# Mutating a minibinder against *Nitzschia inconspicua* tropomodulin

The binder covered a surface of tropomodulin formed by a helix and neighbouring loops and strands, where hydrophobic side chains lay among charged and polar ones.

Target sequence: MCQLLQQLESNDITSLTLEASPKEALEKKKSDELIDALSKNTSVTTLTLQKDFLACLRGDVRSQLMQTIAKLPSLQSVTLGNSLLLAPDLTNLVVSAKSLCTVTLDEICLQGEPALVQDLQVALASHGKLKSFTMNNCMASNQEVDMKALENVKLGSTCAGGDAAIDPAADVDTAHAA

Starting binder, 68 residues: MKLTEEEYKKLAKLIFEKDITFDEFKEMIKKEAKGLKGEEKKKLLADVYDFYASNMEKIAKIYEELQQ

Folding the sequences together gives this model.
Amino acid sequence: MCQLLQQLESNDITSLTLEASPKEALEKKKSDELIDALSKNTSVTTLTLQKDFLACLRGDVRSQLMQTIAKLPSLQSVTLGNSLLLAPDLTNLVVSAKSLCTVTLDEICLQGEPALVQDLQVALASHGKLKSFTMNNCMASNQEVDMKALENVKLGSTCAGGDAAIDPAADVDTAHAA
Amino acid sequence: MKLTEEEYKKLAKLIFEKDITFDEFKEMIKKEAKGLKGEEKKKLLADVYDFYASNMEKIAKIYEELQQ
């Protein structure tokens, strides 16, 4: 049933949570269809990728999804969980998603050389609208990476009061990756 | 981490017949690693992420073959 794909293409959804079991996540055709639908979407403001959704994707598909997410024009809040992620893909997300206010990483293993992680740190500090960057139980695949410096990055923008009543009446569908 | 063909088949069955999630797999590894220090434990967990990212397509193909 392609109800989620239809909702994405018609811009009927603002808050999207994606999760999957291993059986569901490894169907390449369904992941390609989801990525295509996301690439056309202009309504999603809040995206949560949790459980096995990212972990079970092929590495090239995961990177393609990250690049697609970075181009979402309305994206304000993203939660990424339970996966290995490439530092350049996160840097591109921060550089490209100009409306982004909140980034949460849950159980992420960050892959990249120290110079590439430094690029991410610079992107976070220079974004301008980012209010929150949170890392919960995250690690680096390269032991030379200073994750404490990344966790403690000073964000370049401070909104007075932190008013966050942004999502008044969003429909939320949980979808399994294909 | 180097696995034999038999070990891949066993993992394929475990993951896809029992629907073992990545979180469950991580907890199993953490349990086996109780004696490790913080940095050694972090390295082991990073290796688990790399293993999953590198092998899930292969494991899925093996499972599909086992359904024959």

Binder helix 1 met target P22, K23 and L26, helix 2 lay against target A55 and N82, and helix 3 stretched from target M139 across L84 to R58 and L26. Below, residues belong to the binder unless marked as the target's. Structures and outcomes were all computed, with nothing measured in a laboratory. Each candidate was made from, and compared with, the best design so far, called the incumbent.

## 1. F22Y

With F22Y in place, predicted binding fell. F22, in helix 2, had rested against target A55 and N82, and the candidate could not be placed reliably. The site may lack room for an added hydroxyl.

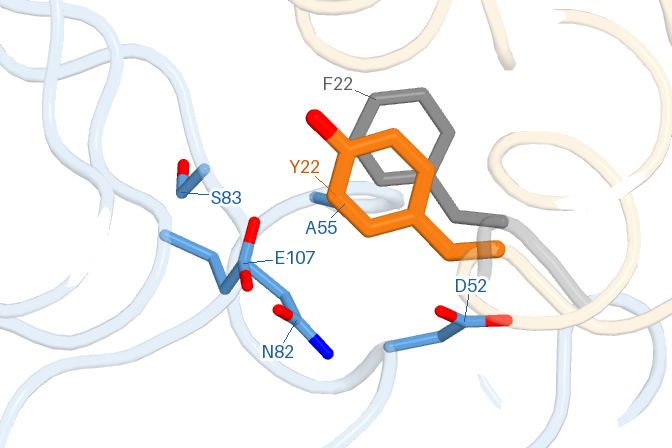
F22Y beside target D52, A55, N82, S83 and E107, with the old side chain gray, the new one orange and target residues blue. Here and below, any dashes link polar atoms that lie close in one sampled model; the text counts only contacts that most of the models share.

## 2. K42V

K42V left the modelled hold on the target looser. K42, in helix 3, had only grazed target M139, yet the binding mode became uncertain. Valine's poor fit to helices may have mattered more than that contact.

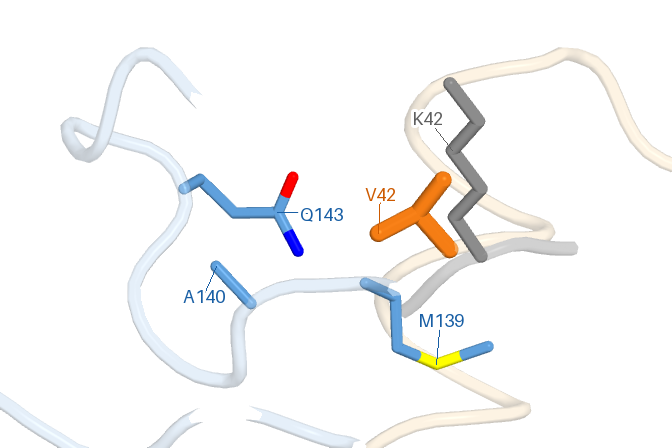
K42V with target M139, A140 and Q143.

## 3. I20L

Once I20L was made, binding was expected to be far better. This loop residue had brushed target P22 and D52, and leucine brushed only the latter, so the contacts did not explain the gain. The candidate became the incumbent.

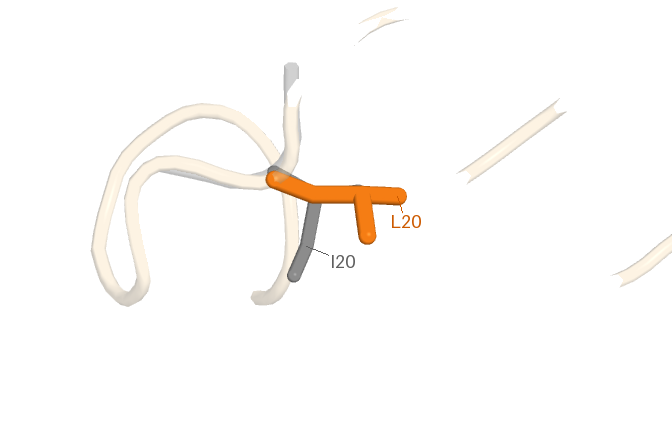
I20L, with no target residue near enough to draw.

## 4. F16D

With F16D, computed binding dropped sharply. The helix 1 ring had covered target P22, K23 and L26, and no dependable complex emerged without it. A short, charged side chain presumably suited this largely nonpolar patch poorly.

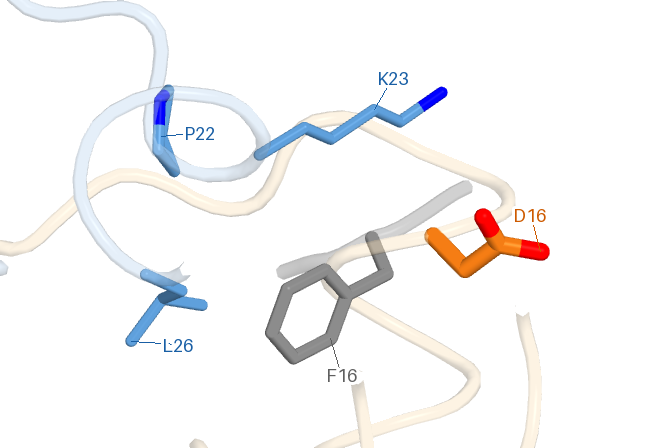
F16D with target P22, K23 and L26.

## 5. D50V

D50V tightened the predicted hold and was carried forward. In helix 3, aspartate had skimmed target L84 and Q111, and valine also skimmed target S141. Elsewhere, D19 settled against target K23 and hydrogen-bonded to its backbone, while Y63 replaced M56 against target L26. Removing a charge near target L84 may have helped.

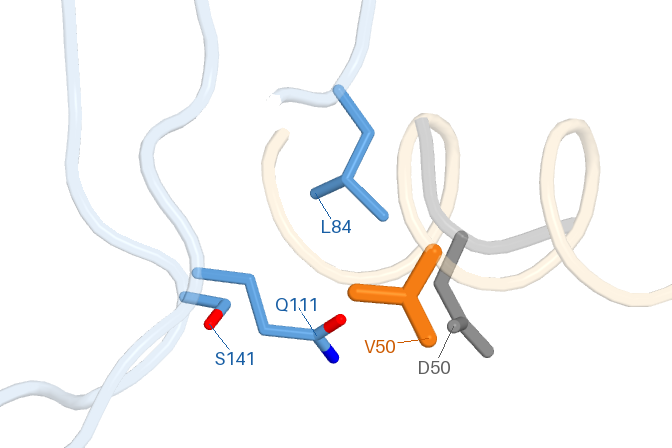
D50V with target L84, Q111 and S141.

## 6. F16Y/L20E/K42Y

After F16Y/L20E/K42Y, binding was expected to be far poorer, and the pose was unresolved. The mutations added a hydroxyl to the ring covering target P22 and L26, an acid near target D52, and bulk near target M139. Charge repulsion was plausible, but no single cause was isolated.

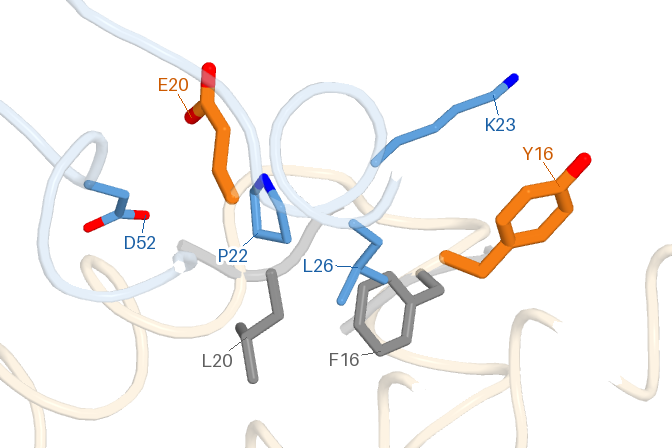
F16Y and L20E with target P22, K23, L26 and D52.

## 7. K26E/E39L/E57R

With K26E/E39L/E57R in place, predicted binding fell steeply, leaving no trustworthy arrangement. K26 had hydrogen-bonded to target N82 and formed a salt bridge with target E107, while E57 had paired with target R58. Both reversals probably turned attraction into repulsion, although E39L, at a marginal contact with target Q143, could have contributed.

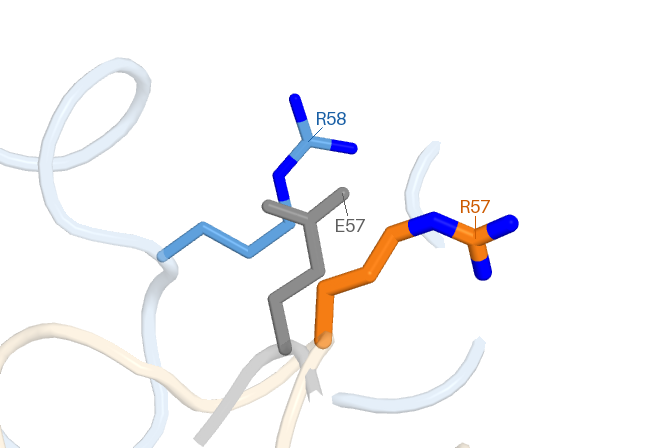
E57R with target R58, the candidate laid onto the earlier design's pose.

## 8. K43R/E57Y/Y63P

K43R/E57Y/Y63P left the modelled hold much looser and the placement uncertain. The original helix 3 residues had met target Q143, R58 and L26, respectively. Tyrosine could not keep the salt bridge of E57, and proline may have disrupted the helix, but these effects were not separated.

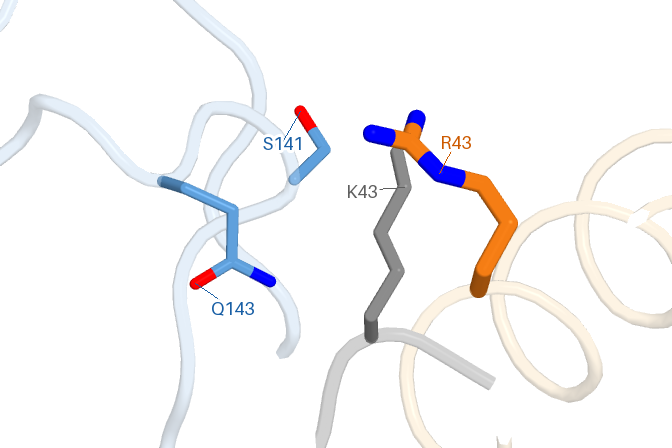
K43R with target S141 and Q143, the candidate laid onto the earlier design's pose.

## 9. A53G

Once A53G was made, binding was expected to be poorer. Glycine gained a backbone hydrogen bond to target R62, but neither it nor Y49 rested on target L84 any longer. Alanine's methyl group probably both filled space and steadied helix 3.

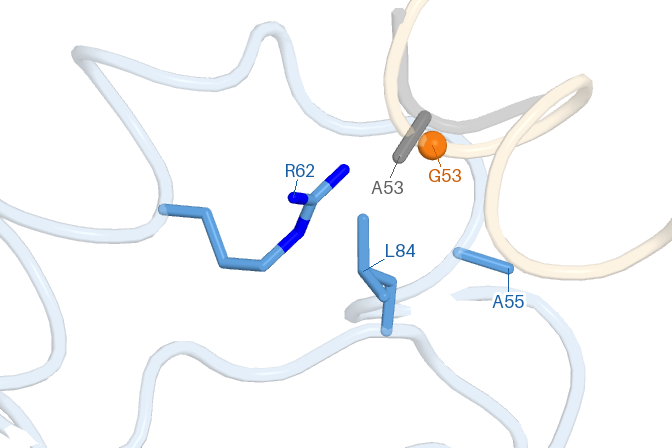
A53G with target A55, R62 and L84.

## 10. E57D

With E57D, computed binding declined. The shorter acid kept both its packing and its salt bridge with target R58, so local contacts offered no explanation. Farther away, D19 lost its hydrogen bond to the backbone of target K23, perhaps reflecting a small shift of the binder.

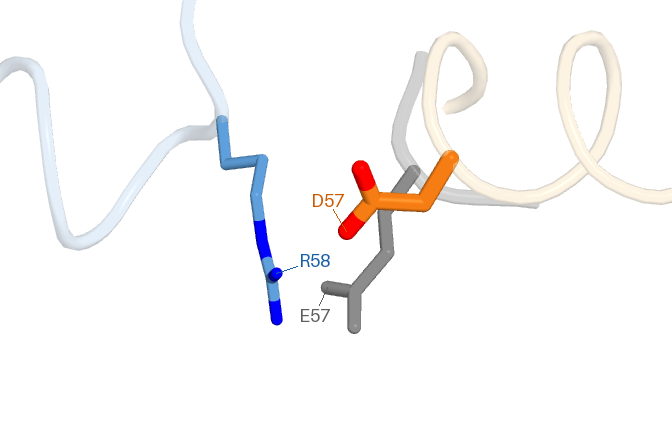
E57D with target R58.

## 11. S54Q

S54Q left the predicted hold about as it was. Neither side chain engaged the target consistently from this helix 3 position. Y49 gained a hydrogen bond to target E107 and E64 reached target L26, without evident benefit, and the mutation was not kept.

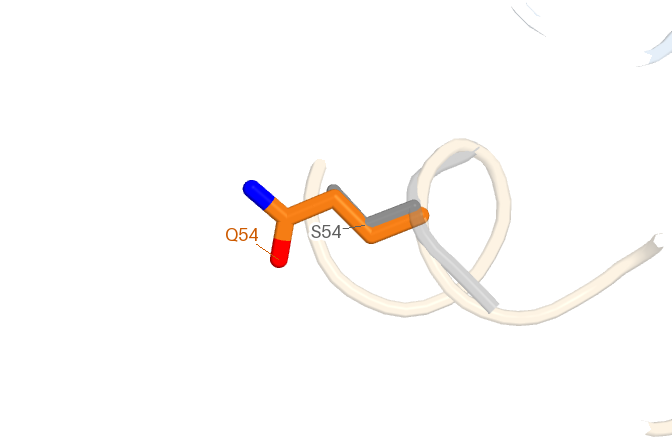
S54Q, with no target residue near enough to draw.

## 12. D19G/K43E/V50Y

After D19G/K43E/V50Y, binding was expected to be much poorer, and no reliable pose was found. The mutations removed the loop side chain bonded to target K23, reversed a charge beside target Q143, and introduced a large ring near target L84, Q111 and S141. Any of them could have been responsible.

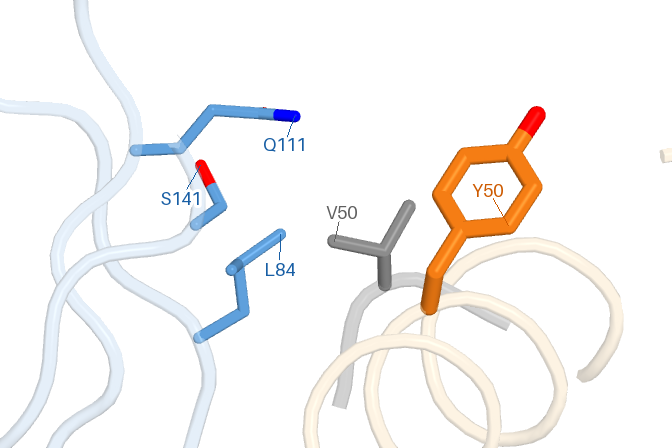
V50Y with target L84, Q111 and S141, the candidate laid onto the earlier design's pose.

## 13. L45M/E57D/A60I

With L45M/E57D/A60I in place, predicted binding rose, and all three helix 3 mutations entered the incumbent. M45 kept leucine's contact with target M139. D57 lay against target R58 without a salt bridge and hydrogen-bonded to the backbone of target G59, close to the like-charged target D60. Whereas A60 had hardly reached target L26, I60 nestled against target L26 and R58.

Elsewhere, E64 took up a salt bridge with target R58, F16 reached target C56, and Y49 added a hydrogen bond to target E107. Since E57D alone had been unfavorable, fuller hydrophobic packing by I60 was a plausible contributor, though it was never tested alone.

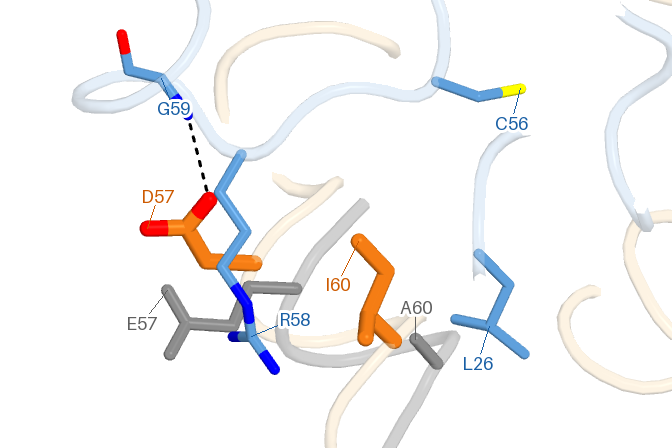
E57D and A60I with target L26, C56, R58 and G59.

## 14. M56H

M56H loosened the modelled hold. Histidine kept methionine's contact with target C56 and added a hydrogen bond to its backbone. However, F16 parted from target C56 and I60 from target R58, while D57 traded its bond to target G59 for a salt bridge with target R58. The polar gains apparently did not repay the lost packing.

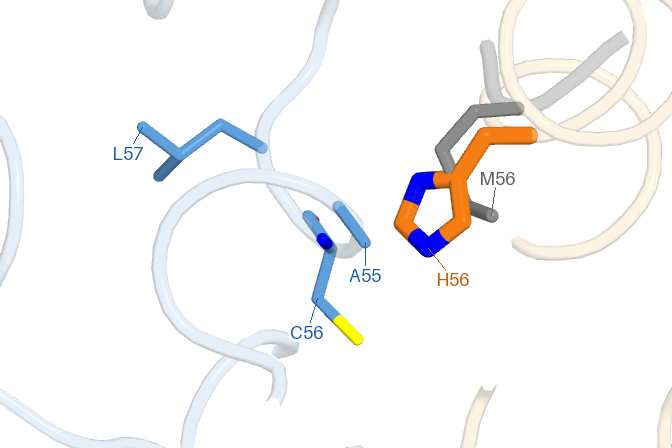
M56H with target A55, C56 and L57.

## 15. F16K/A46E/A53I

Once F16K/A46E/A53I was made, binding was expected to be far poorer, with the complex ill defined. Charges replaced F16, against target P22, L26 and C56, and A46, against target M139, while isoleucine enlarged the residue facing target L84. Buried charge, crowding or both may have been at fault.

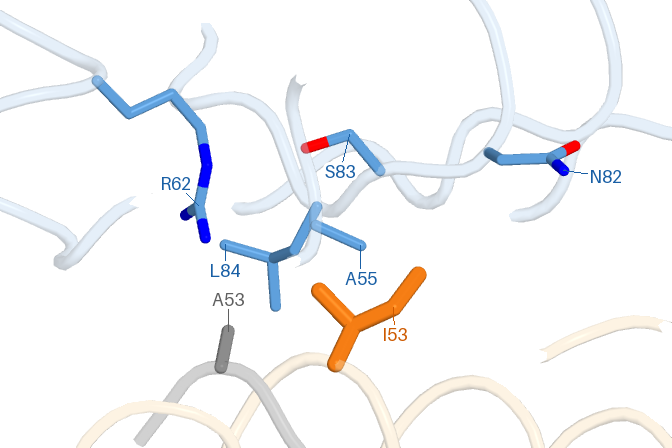
A53I with target A55, R62, N82, S83 and L84.

## 16. I60P

With I60P, computed binding fell greatly. Isoleucine's contacts with target L26 and R58 vanished, and proline made no lasting ones. I15 and F16 also lost target P22, and F16 lost target L26, suggesting that a distorted helix 3 had unseated helix 1.

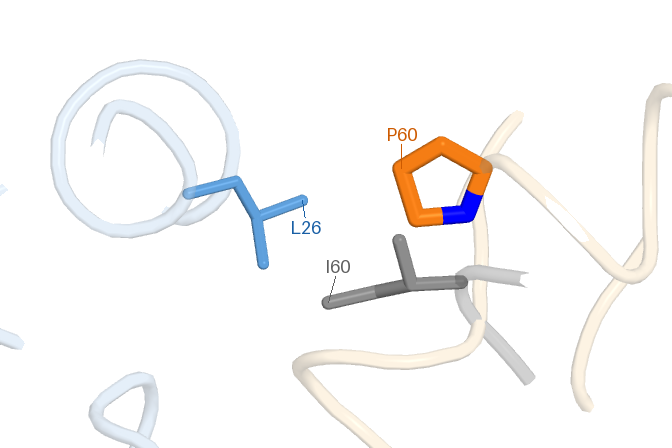
I60P with target L26, the old binder laid onto the new pose.

## 17. F22N

F22N left the predicted hold far looser. The backbone hydrogen bond to target D52 survived, but the ring's packing against target A55 and N82 did not. K26, K43 and M45 lost contacts with target N82, Q143 and M139, respectively, and D23 approached the like-charged target E107. Together with F22Y, this suggested a need for a wholly nonpolar side chain.

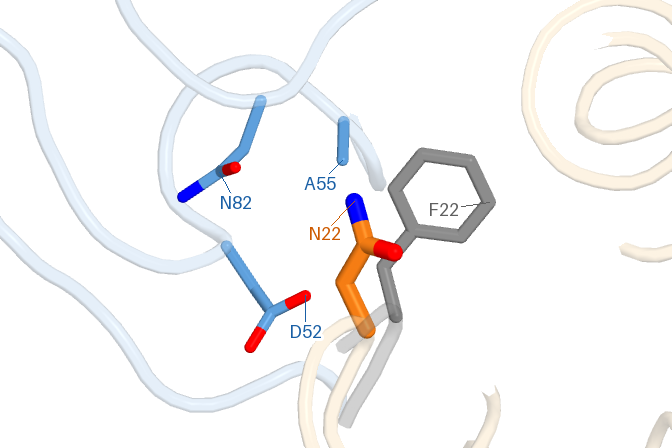
F22N with target D52, A55 and N82.

## What the predictions favored

The best design carried I20L/L45M/D50V/E57D/A60I and was predicted to bind far better than the starting binder.

Final sequence: MKLTEEEYKKLAKLIFEKDLTFDEFKEMIKKEAKGLKGEEKKKLMADVYVFYASNMDKIIKIYEELQQ

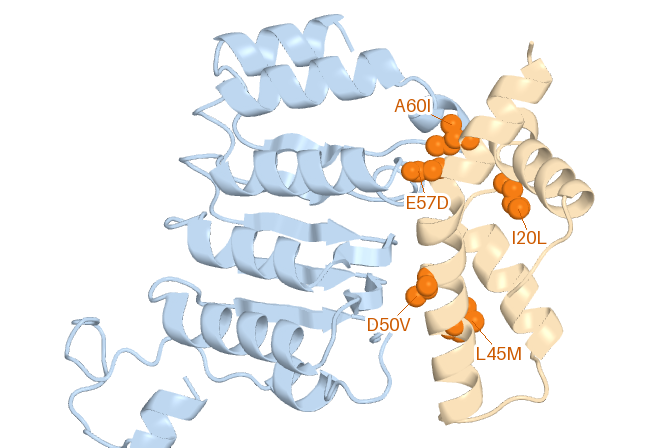
The final complex, with the target pale blue, the binder pale orange and side chains that differ from the start as orange spheres.

The predictions favored phenylalanine at 16, against target P22, L26 and C56, and at 22, against target A55 and N82. Along helix 3, they favored alanine at 53, methionine at 56 and, within a combined change, isoleucine at 60. Y49 spanned the surface from target L84 to M139 but was never varied. At the margins, leucine at 20 and valine at 50 helped despite little direct contact.

Polar partners bordered this packing: D19 at target S21 and K23, K26 at target N82 and E107, and acids at 57 and 64 near target R58. The predictions argued against polar replacements at hydrophobic contacts, glycine or proline within helix 3, valine at 42 and, on evidence from combined mutations only, reversed charges at salt bridges.